Designing a minibinder against the RshA repeat element core protein

The target was the RshA repeat element core protein from Enterobacteriaceae: MTWSRYGQLLTVTDCSGYVTRYDHDRFGQVTAVHREEGLSQYRAYDSRGQLIAVKDMQGHETRYEYNAAGDLTAVIAPDGSRNGTQYDAWGKAIRTTQGGLTRSMEYDAAGRVIRLTSENGSHTTFRYDVLDRLIQETGLTAAHSVITTT

The starting minibinder was: DIERVERQIEEVLRERGFRNVRAELNPFARTPDTALFQLREGNRSAGRAEYIFDPDGRAPLVQVRYRGEFIYFEPEN

Predicted starting complex, target first:
Amino acid sequence: MTWSRYGQLLTVTDCSGYVTRYDHDRFGQVTAVHREEGLSQYRAYDSRGQLIAVKDMQGHETRYEYNAAGDLTAVIAPDGSRNGTQYDAWGKAIRTTQGGLTRSMEYDAAGRVIRLTSENGSHTTFRYDVLDRLIQETGLTAAHSVITTT
Amino acid sequence: DIERVERQIEEVLRERGFRNVRAELNPFARTPDTALFQLREGNRSAGRAEYIFDPDGRAPLVQVRYRGEFIYFEPEN
């Protein structure tokens, strides 16, 4: 490994002799990773230091969005597809959308998941023992019977 | 393994005196070259970490920003 005079990591050589090089902004955040020729990635950060974009040399860009609390609310793939997450006031994910499929989650006072609801309205409920082990799993499908696991 | 990285982030922070922090992978943010972690004190967001790698896992790096600390480390498998 080699280091700047400010203690920022500049290079890493792996056991095969492959060298990775890092560029940094004035805050020490990694703004580029250079591996093999043509295998570079570039990173952008907002004023709060949150990662908002990663782009390769072909221009394929992944974007990231955050709410005011700093929780990640969206990942936008290079093709423009969007995965989303909504949070409760405690920062727990209460709804996700991935690949067009929406799921929702409910939690107990200890922050453990007690209910998952899928896009089609089917849901699974969960109970836990004092050791946080799952002791009951009860499912209701839109078309089918309840499933219980202990 | 990415779950080991969560514990390594927490361990690095613990070594610096921050013992009430949890690191949680954001499963919705993973790409071939990046994984994002939220750092929490109880239920409050308190910082972040990023696992930086290539698709082949070469030269992985974790960068952590928490309470004015900025830390780099190479994760263990």

Every structure and every effect on binding described here came from a prediction model, with nothing measured in a laboratory.

We begin with valine in place of the binder's Asp33, and its predicted consequence for complex formation: a loss. This loop aspartate had rested against target Gln41, its backbone hydrogen bonded to target Arg43. The mutant could not be placed reliably, leaving the cause unclear. The starting design remained the template, the best so far and the basis for further mutations.

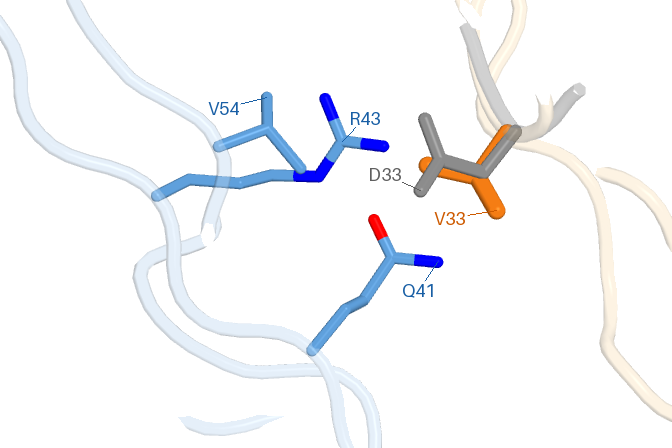
Valine in place of Asp33, overlaid on the template's pose, with the old side chain gray, the new one orange and target Gln41, Arg43 and Val54 blue. Only one of the repeated predictions is pictured each time, with dashes for its possible hydrogen bonds; the text goes by what most predictions agree on, which may be fewer bonds.

When introduced together, arginine in place of Glu50 and asparagine in place of Asp54 impaired predicted binding. Glu50, on the binder's third strand, had touched target Leu51, while loop residue Asp54 formed a salt bridge with target Arg35. No dependable complex emerged. Losing two acids near target arginines may have hurt, but neither mutation could be blamed alone.

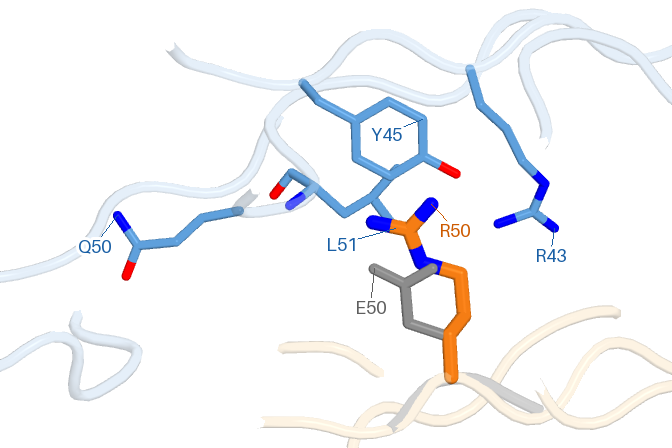
Arginine in place of Glu50, overlaid on the template's pose, near target Arg43, Tyr45 and Leu51.

Given tryptophan in place of Glu50 and threonine in place of Arg65, the model expected diminished binding. Arg65, on the fourth strand, had hydrogen bonded to target Gln29. Perhaps threonine was too short for that, or tryptophan too bulky beside target Leu51, but the docking was too uncertain to tell.

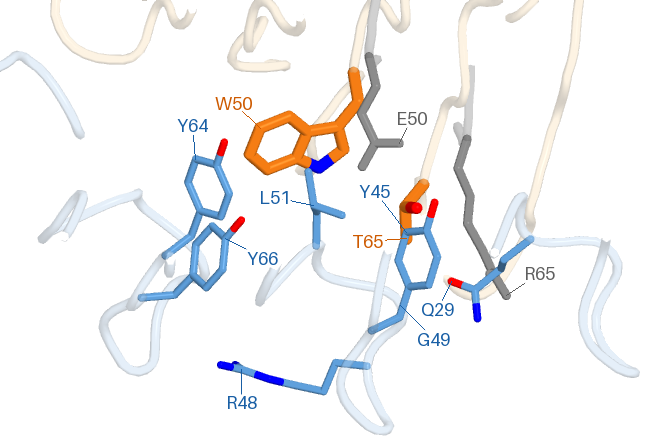
Tryptophan in place of Glu50 and threonine in place of Arg65, with target Gln29, Tyr45 and Leu51.

The bottom line on leucine in place of Tyr51 and glutamine in place of Tyr72 was improved predicted binding. Position 51 made no lasting target contact either way. On the fifth strand, Tyr72 had leaned on target His24 and hydrogen bonded to it and to the backbone of target Gly28. Glutamine bonded to the target backbone at both Leu9 and Gly28, so its flexible amide may have fitted better, although the leucine could also have contributed. This design became the template.

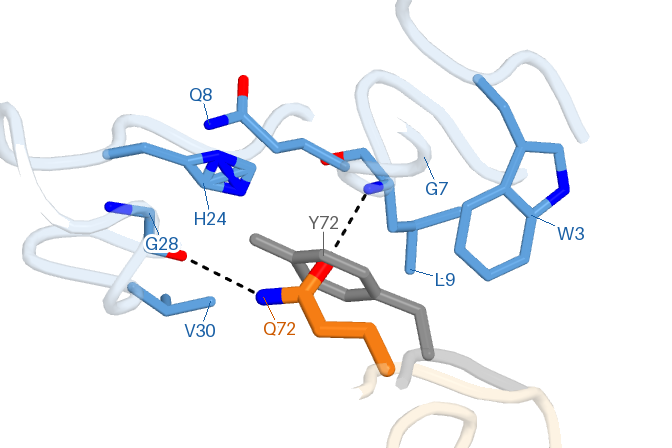
Glutamine in place of Tyr72, with target Leu9, His24 and Gly28.

Basically, lysine in place of Leu61 pushed predicted binding sharply downward. The fourth-strand leucine had nestled against target Leu9. Lysine touched target Tyr22 and Val30 and hydrogen bonded to target His24 and the Leu9 backbone, while binder Gln72 lost its own bond to that backbone. The new bonds probably could not repay the cost of putting a charge in a largely nonpolar patch.

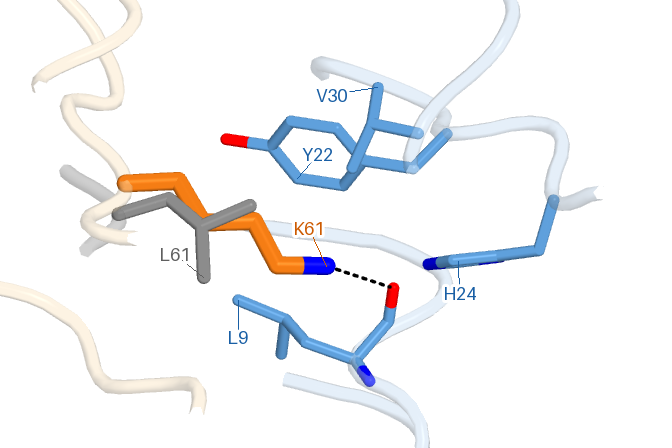
Lysine in place of Leu61, among target Leu9, Tyr22, His24 and Val30.

Next came arginine in place of Ala29, and its computed consequence for binding: a large loss. This loop alanine had only grazed target Leu72 and Val75. The model found no convincing placement for the mutant, though a long, charged side chain plausibly clashed with those hydrophobic neighbors.

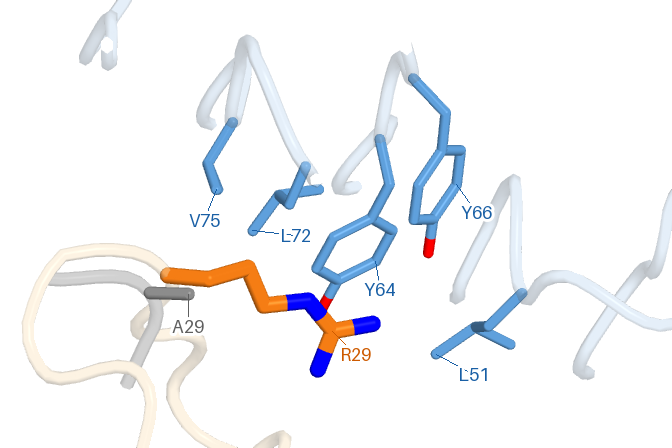
Arginine in place of Ala29, overlaid on the template's pose, near target Leu72 and Val75.

Introduced into the template, aspartate in place of Ile52 and leucine in place of Pro55 severely impaired modelled binding. Third-strand Ile52 had lain against target Val30 and Arg43, and loop residue Pro55 against target Arg35. The new arrangement was unresolved. Lost hydrophobic contact, a looser loop or both could have been responsible.

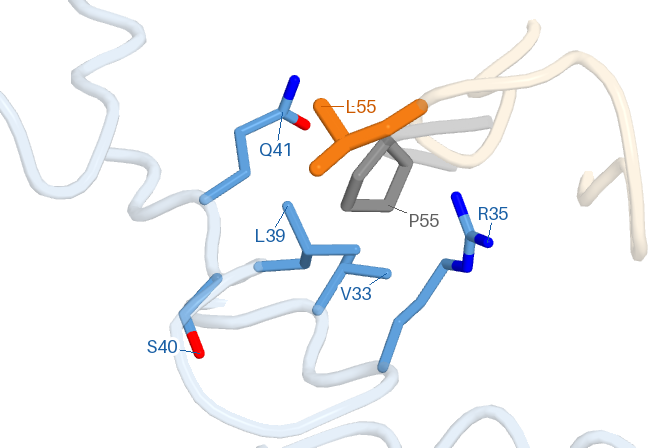
Leucine in place of Pro55, near target Val33, Arg35 and Gln41.

With isoleucine in place of Glu10 and arginine in place of Glu74, the model expected essentially unaltered binding. Position 10, in the helix, had no steady hold on the target before or after. Loop residue Glu74 had touched target Met1, and arginine also reached target Leu9 and Val12. That wider reach brought no evident benefit, and the template stood.

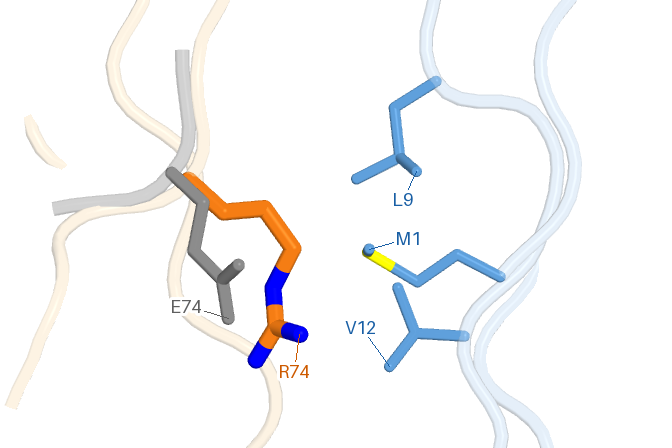
Arginine in place of Glu74, beside target Met1, Leu9 and Val12.

For arginine in place of Glu50 with methionine in place of Gln63, the bottom line was much poorer predicted binding. Fourth-strand Gln63 had hydrogen bonded to target Tyr45 and the backbone of target Val30, a job methionine was ill equipped to do. However, no trustworthy structure resulted, and the arginine had already appeared in another weaker design, so the blame could not be divided.

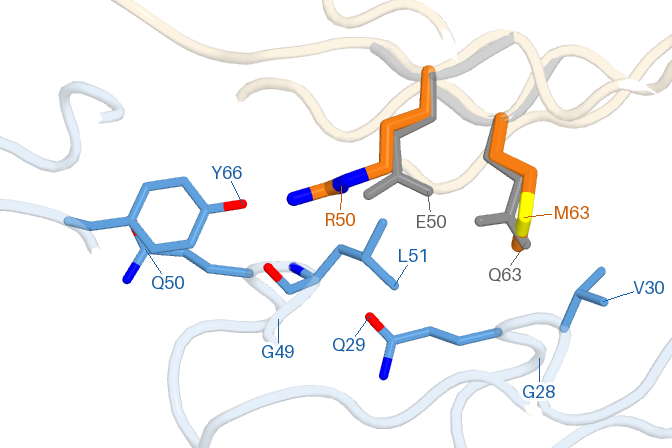
Arginine in place of Glu50 and methionine in place of Gln63, overlaid on the template's pose, near target Val30 and Leu51.

Put simply, valine in place of Asn43 and alanine in place of Leu61 drove computed binding far down. Loop residue Asn43 had sat against target Trp90, and binder Leu61 against target Leu9. Both replacements merely brushed those partners, and binder Gln72 lost its bond to target Gly28. Looser packing at either site was a likely cause.

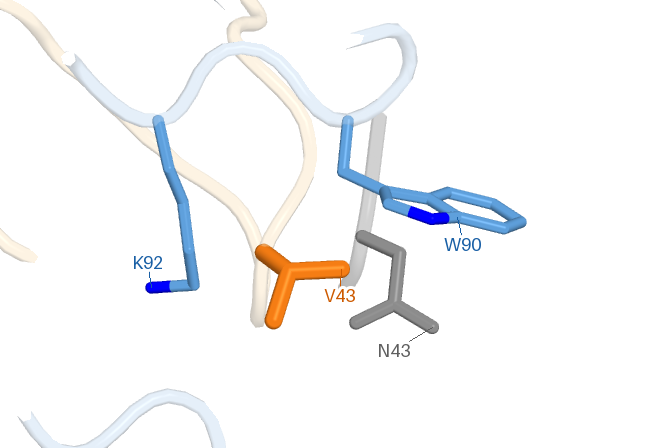
Valine in place of Asn43, beside target Trp90 and Lys92.

Then came methionine in place of Glu50, and its predicted effect on complex formation: a loss. The binder shifted, and methionine met target Leu72 where glutamate had met target Leu51. Because this mutation came alone, it suggested that glutamate helped to position the binder in a way a nonpolar chain did not.

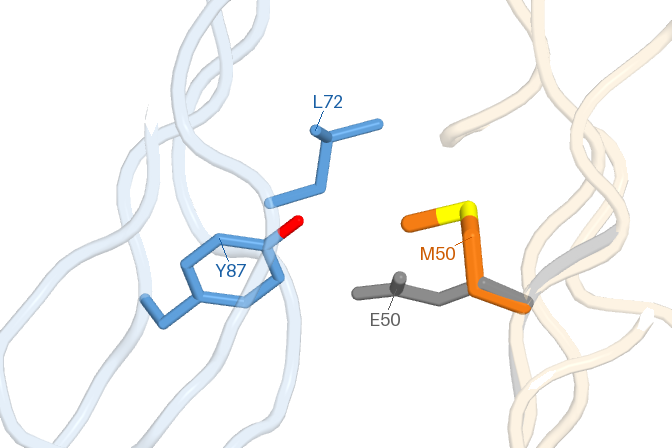
Methionine in place of Glu50, with the old binder overlaid on the new pose, near target Leu72 and Tyr87.

When introduced alone, leucine in place of Glu74 improved predicted binding. Leucine kept the contact with target Met1 and added target Leu9 and Val12, while binder Asp54 regained a salt bridge with target Arg35. Arginine had reached the same hydrophobic patch without benefit, albeit alongside another mutation, so nonpolar character probably mattered more than reach. This design became the template.

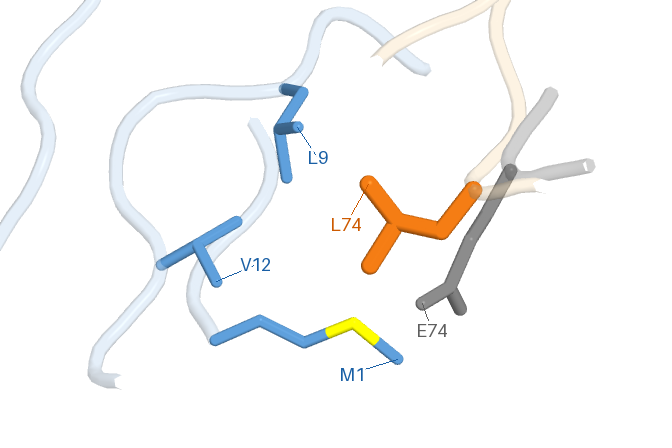
Leucine in place of Glu74, beside target Met1, Leu9 and Val12.

Given glutamine in place of both Asn26 and Arg48 of the binder, the model expected improved binding. In its loop, Asn26 had scarcely reached target Leu72, whereas the longer glutamine settled against it. On the third strand, the arginine had rested on target Gln50, and its replacement hydrogen bonded to target Tyr66 and the backbone of target Leu51. Either could explain the gain, and both joined the template.

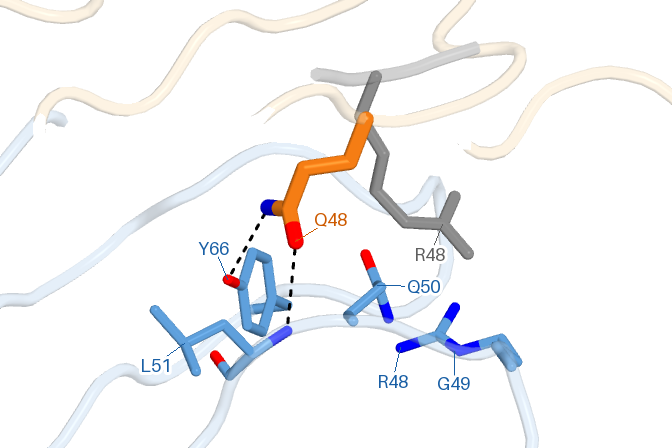
Glutamine in place of binder Arg48, with target Gln50, Leu51 and Tyr66.

The upshot of histidine in place of Phe70 and alanine in place of Phe73 was little change in predicted binding. On the fifth strand, Phe70 had covered target Gly28 and Gln29. Histidine touched target Phe27 and Gln29 and hydrogen bonded to the former's backbone, perhaps an even trade. Position 73 only skimmed target Trp3 either way. Neither mutation was kept.

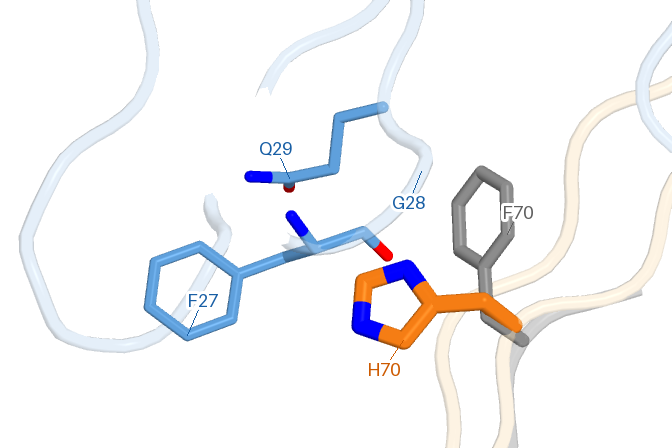
Histidine in place of Phe70, beside target Phe27, Gly28 and Gln29.

Basically, valine in place of Ile52 and glycine in place of Ala59 moved modelled binding almost nowhere. Valine held on to target Arg43 but lost target Val30, and the loop glycine gave up alanine's contact with target Val12. Those contacts seemed dispensable here, but the template was retained.

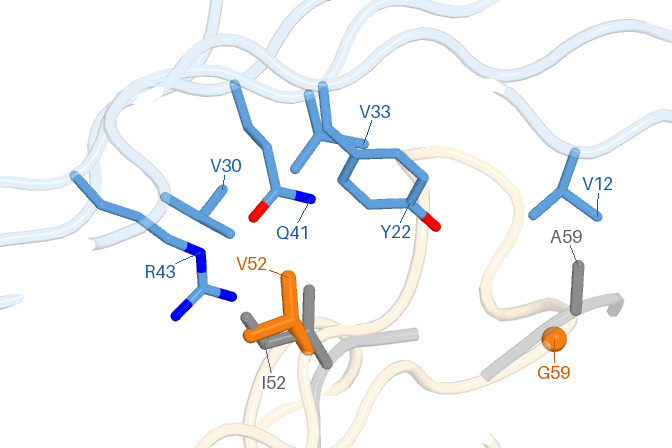
Valine in place of Ile52 and glycine in place of Ala59, with target Val12, Val30 and Arg43.

Threonine in place of binder Gln48 made no real difference to predicted complex formation. The shorter side chain lost the bonds to target Leu51 and Tyr66. New contacts elsewhere may have compensated, including binder Ala29 against target Val75 and a hydrogen bond from binder Arg40 to target Tyr87. The template kept its glutamine.

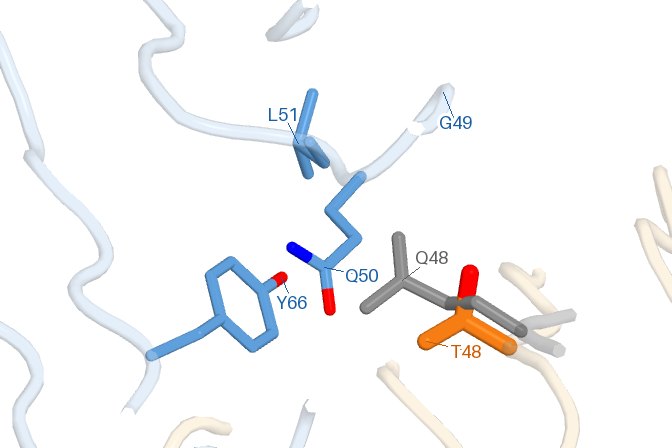
Threonine in place of Gln48, near target Gly49, Leu51 and Tyr66.

The best design overall therefore carried the new residues Gln26, Gln48, Leu51, Gln72 and Leu74. It was predicted to bind far better than the start, with a confidently modelled interface.

Its sequence was: DIERVERQIEEVLRERGFRNVRAELQPFARTPDTALFQLREGNRSAGQAELIFDPDGRAPLVQVRYRGEFIQFLPEN

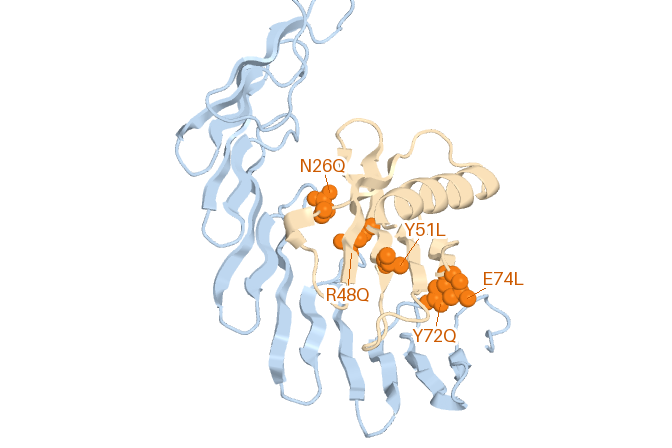
The whole final complex, with the target pale blue, the binder pale orange and side chains that differ from the start as orange spheres.

So what did this target want? The predictions favored hydrophobic side chains on its nonpolar patches: binder Leu61 on target Leu9 and Tyr22, binder Leu74 by target Met1, and isoleucine or valine at binder position 52. Binder Phe28 and Leu36 also packed against the target, though neither was varied. The favored design used glutamines at 63 and 72 to bond to the target backbone and another at 26 to reach target Leu72, while position 48 accepted glutamine or threonine. It also kept acids opposite arginines, with binder Glu50 paired to target Arg43, and binder Asp54 and Asp56 to target Arg35.

The predictions argued against long, positive side chains at binder positions 29 and 61, against valine at 33 and against replacing Glu50. Less certainly, since these mutations came in pairs, they disfavored an acid at 52, a small residue at 61 and the loss of the amide at 63.